Minibinder design against a Burkholderiaceae ester cyclase

The target is an ester cyclase from Burkholderiaceae.

Target sequence: MTASNEVEHAAARDTITRFYRAIEHADISLLRTAVTSDWQYLPGASGQPVGVEQMAPMLADLLHALPDMKITLLDALIHDTMVGVRAKVTGTQSGPLMGIPATSKPVDFAIHSFHELRDDCIAKTWHLEDWLGLFRQIGELPPGLANRPS

Starting binder sequence: MSEAERIAEKVERAIREGDGRALLRAVKSLEYYMYMRGIDPPGLDELIRARASYVDAVRDGAPEEEIERARRRLERLALEILEAVRAAQ

Folding the sequences together gives this model.
């Protein structure tokens, strides 16, 4: 391992840390420091990429539903310009979430992302959440899924 | 009553009642309202940082006096933002 790789990895980890702190607090100004001006969040709900402008109201809605949301970074795997991040979200569902009224139940679900970096900023994010786990925790699975054996 | 007035009432009530969780919810609603309407008053970034600092203090179990100081700073900034929003209408 060379000193250059350690410096590059430190810069990447700093960018990733700022990104997830921005998401955690819906801090759009901080988000803009971590992503490129043409940043794409993939896939969008409609299959179209979203940028900072579209992400802002989505984050506001998320923090309304989970006002005590915390994102804990568990792993960051860095290779060249790609970063794979394993993280989890914890909080209490005390507001509406994806059309589900507040349940006051705790949540603890995985989020996995891959980020492509450009000039030490994130240019693309491929993101998945464990929505099935979340819906199970708040008791809102579709009937067919709620009865599945584990 | 307008959406802005409803949000202002929530902020002011949370401050009056000393309800930190209600304050956080009301401030987040205020931030969302301003973002969706393209309202970017001076001090918005400071409000967001104050909110994040208050959340951190509570989560980290900071001394009560530090939590109180963070809450009062957040309250002051929220009221200043509300005055700016009202003046612009």
């Amino acid at each position: 391992m060379t000193a250059s790789n350690e410096v590059e990895h430190a810069a990447a980890r700093d960018t990733i840390t700022r990104f997830y702190r921005a998401i955690e607090h819906a801090d759009i100004s901080l988000l803009r420091t971590a992503v490129t001006s043409d940043w794409q969040y993939l896939p969008g709900a409609s299959g179209q990429p979203v940028g900072v402008e579209q992400m802002a109201p989505m984050l506001a809605d998320l923090l309304h539903a989970l006002p005590d949301m915390k994102i804990t970074l568990l792993d960051a795997l860095i290779h060249d310009t790609m970063v794979g991040v394993r993280a989890k979200v914890t909080g209490t569902q005390s507001g509406p979430l994806m059309g589900i009224p507040a349940t006051s139940k705790p949540v603890d679900f995985a989020i996995h992302s891959f980020h492509e970096l450009r000039d030490d900023c994130i240019a693309k994010t491929w993101h998945l959440e464990d929505w099935l786990g979340l819906f199970r925790q708040i008791g809102e699975l579709p009937p067919g899924l709620a009865n599945r054996p584990s | 009553m307008s959406e802005a007035e409803r949000i202002a009432e929530k902020v002011e009530r949370a401050i009056r009642e000393g309800d930190g969780r209600a304050l956080l919810r009301a401030v987040k609603s205020l931030e969302y309202y301003m973002y969706m309407r393209g309202i970017d008053p001076p001090g918005l970034d400071e409000l967001i940082r104050a909110r994040a600092s208050y959340v951190d203090a509570v989560r980290d179990g900071a001394p009560e006096e530090e939590i109180e100081r963070a809450r009062r700073r957040l309250e002051r900034l929220a009221l200043e933002i509300l005055e700016a929003v009202r003046a612009a209408q």

All structures and outcomes here are computed, so each change in binding is a prediction and not a measurement.

Variant 1. K28E, in the binder's second helix, has a negative predicted effect. Neither the starting design nor this charge-reversed version settles into a reliable position on the target, so there are no contacts to explain the difference. The starting design remains the parent.

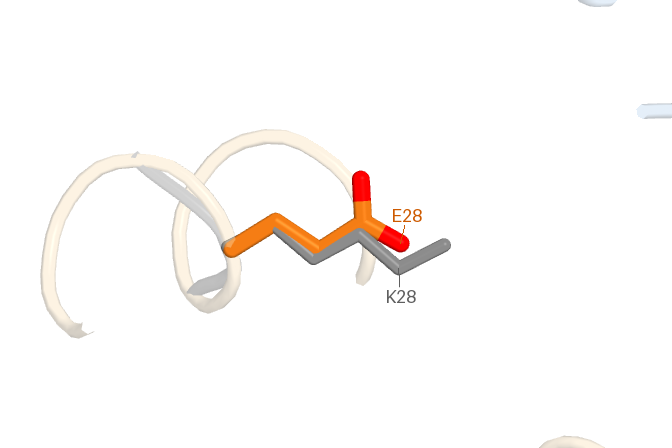
K28E with the old binder laid onto the new pose and no target residue near enough to draw; close-ups show the old side chain in gray, the new one in orange and target residues in blue. Only one of the repeated predictions is pictured each time, with dashes for its possible hydrogen bonds; some don't hold up in repeat predictions, and the text doesn't count them.

Variant 2. With D56Y, in the binder's third helix, the modelled interaction gets weaker. An aromatic ring replaces a short acid, but the placement of the binder stays uncertain and the cause cannot be traced. The change is dropped.

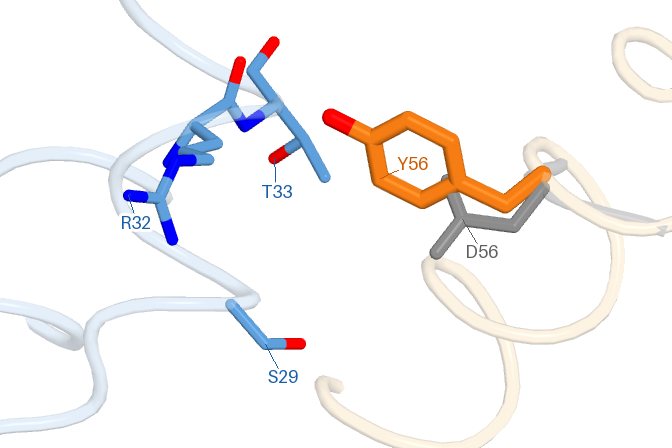
D56Y with the old binder laid onto the new pose, beside target S29, R32 and T33.

Variant 3. D56E is inferior by the score. It keeps the negative charge and adds one methylene, again without yielding a dependable pose to interpret. D56 stays.

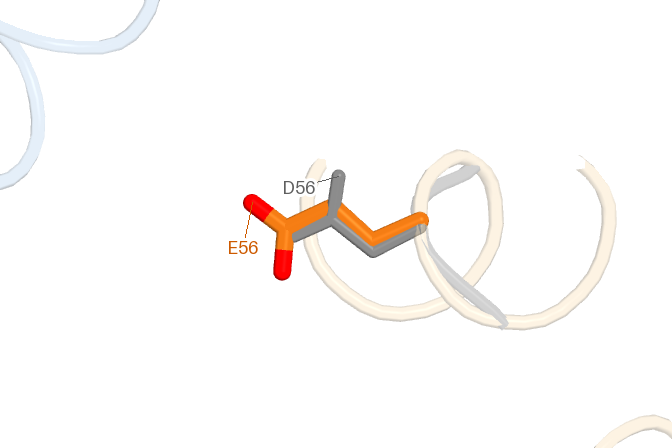
D56E with the old binder laid onto the new pose and no target residue close enough to show.

Variant 4. K28I improves the modelled interface greatly. The binder now takes a defined position, with I28 resting against target L63 and H64 in a helix and P67 in the following loop. This largely nonpolar patch probably suits a branched hydrocarbon better than either lysine or glutamate, which are costly to bury. This variant becomes the parent.

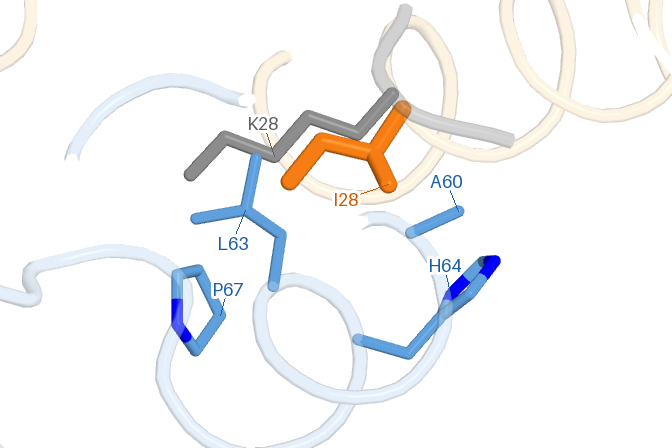
K28I with target A60, L63, H64 and P67.

Variant 5. On S29L, the modelled interface deteriorates sharply. The parent's serine only grazes target H64, and with leucine there the pose is no longer reliable. There may be too little room for a larger side chain next to binder I28, though no contacts are available to confirm this. S29 is retained.

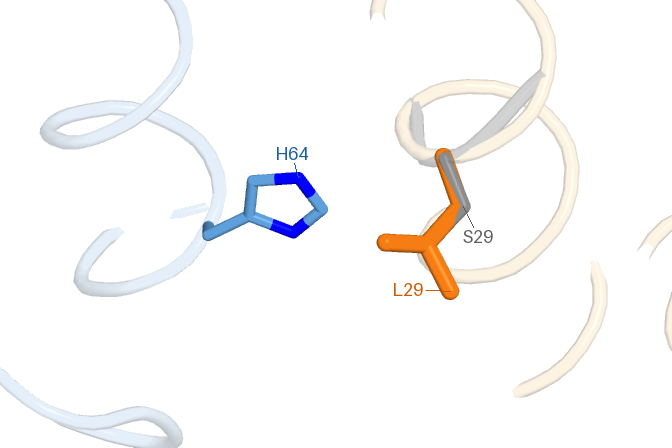
S29L with the variant laid onto the earlier design's pose, near target H64.

Variant 6. R59K, in the third helix, weakens the modelled interaction. The arginine forms a salt bridge with target E24, donates a hydrogen bond to the backbone of target M69 and lies along target K70, although it sits near the positive charges of target R21 and K70. Lysine keeps only the packing against K70, and binder Y32 also loses touch with target P57. Charge alone seems insufficient, perhaps because it takes the broad guanidinium group to reach both polar partners. The parent is unchanged.

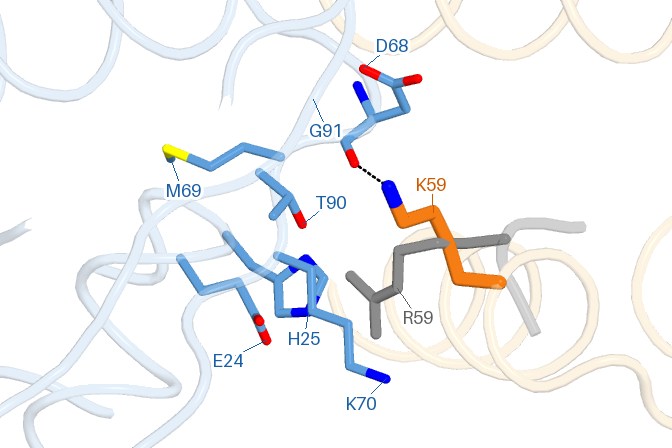
R59K with target E24, H25, D68, M69 and K70 among the surrounding residues.

Variant 7. The predicted effect of L24F, in the second helix, is negative. The ring keeps leucine's contact with target P67 and adds target D68. Further along, however, binder Y32 leaves target P57 and binder Y35 loses its hydrogen bond to the backbone of target E53. The extra bulk may shift the helix, at a cost not repaid by binder D45 moving clear of the like-charged target D27. L24 stays.

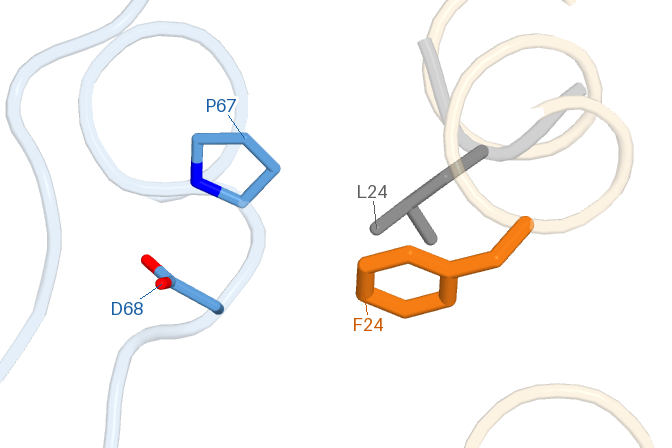
L24F with target P67 and D68.

Variant 8. Y32H is far superior by the score. Tyrosine touches target P57 and A60, while histidine touches only A60. Binder Y35 meanwhile trades its hydrogen bond to the target E53 backbone for packing against target I28. These contacts do not explain so large a gain, though a smaller ring may fit more comfortably against the target helix. Y32H is carried forward.

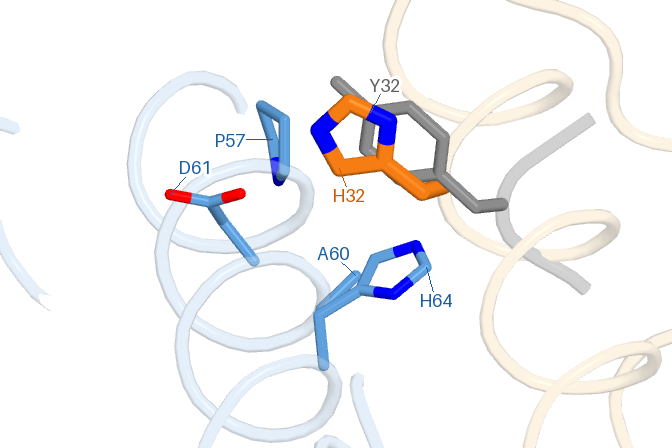
Y32H with target P57, A60, D61 and H64.

Variant 9. R59L makes the modelled interface deteriorate. Leucine still leans on target K70, but it can form neither the salt bridge to target E24 nor the hydrogen bond to the target M69 backbone. Removing the charge near target R21 and K70 apparently does not compensate. The parent keeps R59.

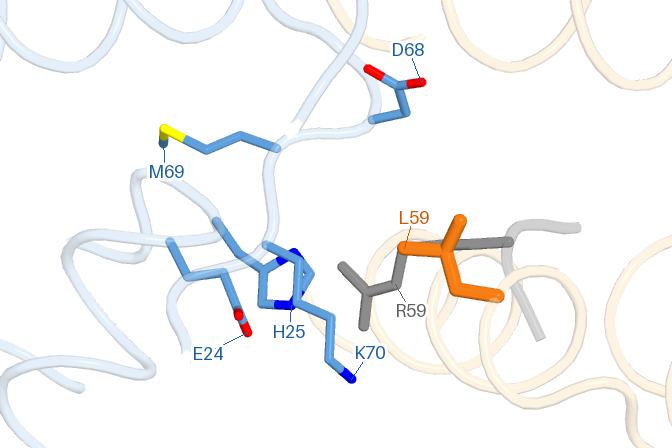
R59L with target E24, H25, D68, M69 and K70.

Variant 10. With Y35H, the modelled interaction gets stronger. Tyrosine lies against target I28 and A56, whereas histidine sits on target A60, and binder H32 now reaches target H64. In exchange, binder I28 loses its contact with target H64, and binder R25 gives up hydrogen bonds to the backbones of target H64 and S94. A second compact ring may let the helix seat differently, but the mixed contacts leave the reason open. This is the new parent.

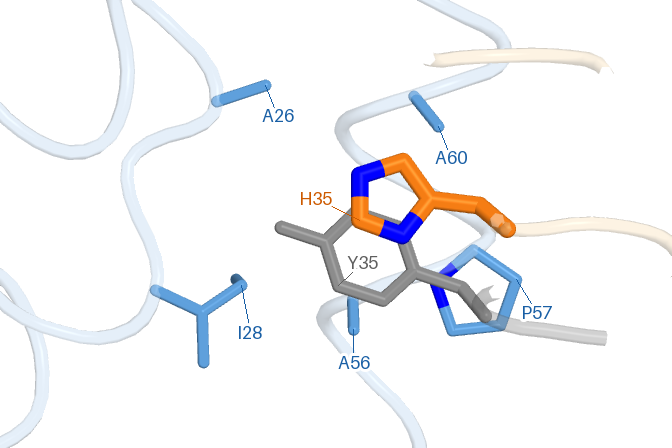
Y35H with target A26, I28, A56, P57 and A60.

Variant 11. R59G has a strongly negative predicted effect. In this parent, the arginine pairs with target E24, hydrogen-bonds to the backbones of both target D68 and M69, and rests on target K70. Glycine leaves only a faint touch on K70, and binder D56 ends up close to the like-charged target E24. Glycine may also destabilize the helix. The change is discarded.

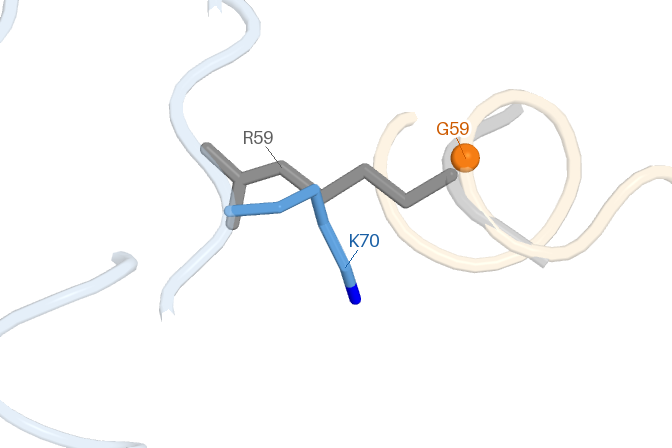
R59G with the old binder laid onto the new pose, near target K70.

Variant 12. M36K, L44H and D60E are made together, and the modelled interface improves. M36, in the second helix, touches target P57, but the lysine makes no lasting target contact. Neither do binder positions 44 and 60 in the third helix, before or after. The contacts do not account for the gain, and it cannot be assigned to any one change. All three pass into the parent.

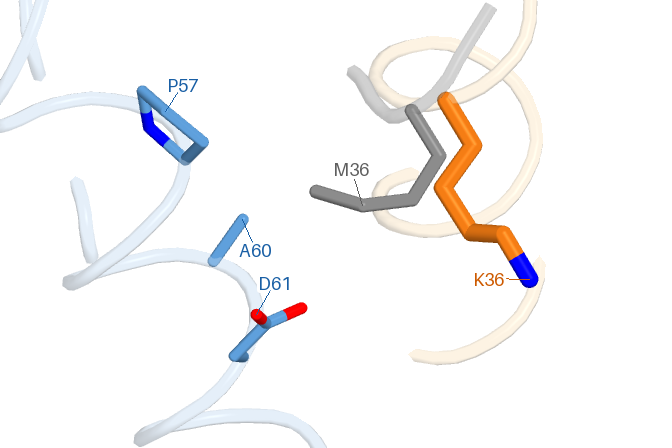
M36K with target P57, A60 and D61.

Variant 13. R59Q is far inferior by the score. Glutamine can donate hydrogen bonds, but it is shorter than arginine and uncharged. The salt bridge to target E24 and the bonds to the target D68 and M69 backbones disappear, leaving a marginal contact with target K70. As with lysine, leucine and glycine, the lost polar network is the likely cause. R59 stays.

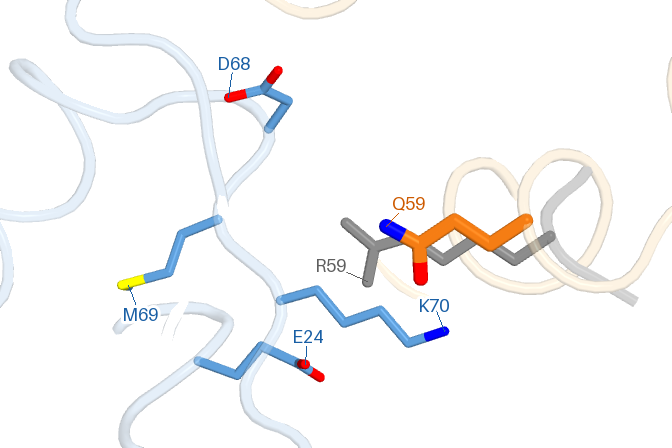
R59Q with target E24, D68, M69 and K70.

Variant 14. I28F makes the modelled interaction much weaker. Phenylalanine meets the same target residues as isoleucine, L63 and P67, but binder R25 comes away from target P67 and binder H32 from target A60. The ring probably holds the helix off the surface, which suggests that size matters here as well as nonpolar character. I28 is kept.

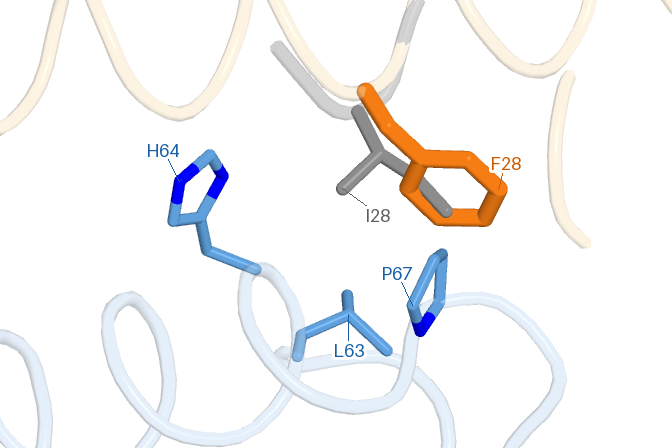
I28F with target L63, H64 and P67.

Variant 15. The modelled interface deteriorates markedly with I48Y, in the third helix. Isoleucine rests against D27 in a target loop, and tyrosine contacts the adjacent A26 instead. The long ring may fit this loop poorly, although that small shift hardly explains the size of the loss. The parent stands.

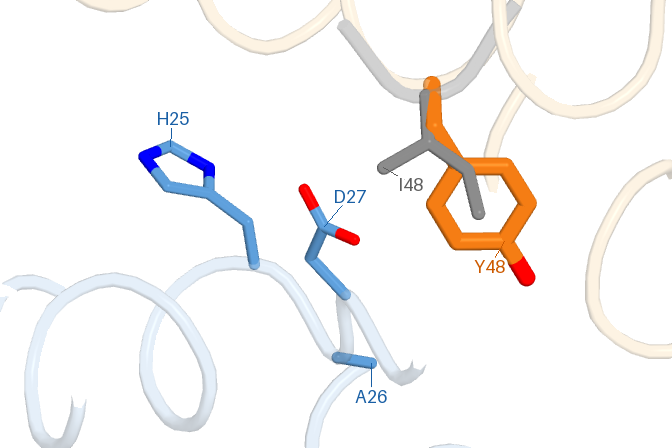
I48Y with target H25, A26 and D27.

Variant 16. For R25M, in the second helix, the predicted effect is strongly negative. Arginine lies against target P67, while methionine turns to target S94. Losing the proline contact or the charged tip may be responsible, and this variant cannot separate the two. R25 is retained.

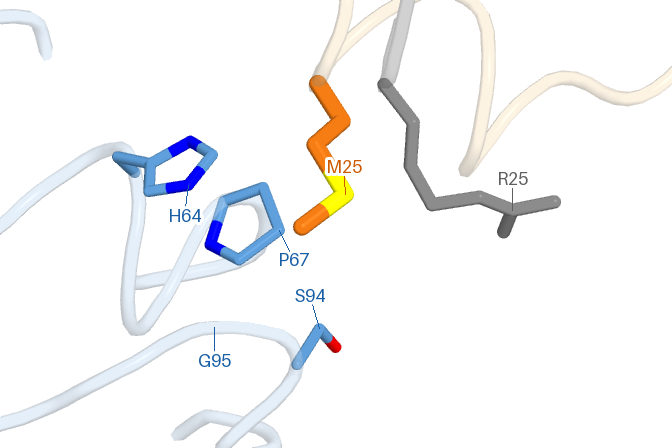
R25M with target H64, P67, S94 and G95.

The best design is variant 12, which carries K28I, Y32H, Y35H, M36K, L44H and D60E. It has a confidently modelled interface and is far superior to the start by the score.

Final binder sequence: MSEAERIAEKVERAIREGDGRALLRAVISLEHYMHKRGIDPPGHDELIRARASYVDAVREGAPEEEIERARRRLERLALEILEAVRAAQ

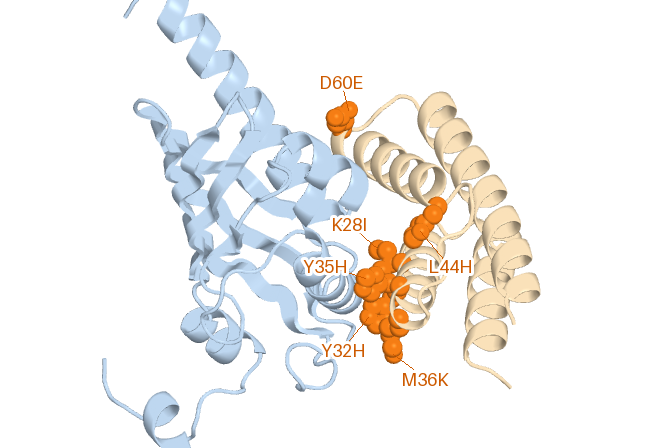
The whole final complex, with the target in pale blue, the binder in pale orange and the side chains that differ from the start as orange spheres.

Against this target, the predictions favor a binder with two contacting helices. The second helix needs a moderately sized nonpolar side chain at position 28, where isoleucine covers target L63 and P67, with binder R25 also against P67. Histidine is preferred to tyrosine at binder positions 32 and 35. In the final model, H32 lies against target A60 and H64 and hydrogen-bonds to target D61, while H35 covers target A56, P57 and A60.

On the third helix, the predictions favor arginine at position 59, where it joins target E24 to the backbone of the D68–M69 loop and rests on target K70. Isoleucine is preferred to tyrosine at position 48, against target D27. Binder D56 forms a salt bridge with target R21, though its replacements were tried only before a reliable pose emerged. The remaining contacts are untested: binder D45 hydrogen-bonds to target S29, binder R51 to the backbone of target H25, and binder A52 and V55 sit against that same histidine.

The predictions argue against a charge at binder position 28, bulky aromatic rings at 24, 28 and 48, leucine at 29, methionine at 25, and every replacement tried for R59.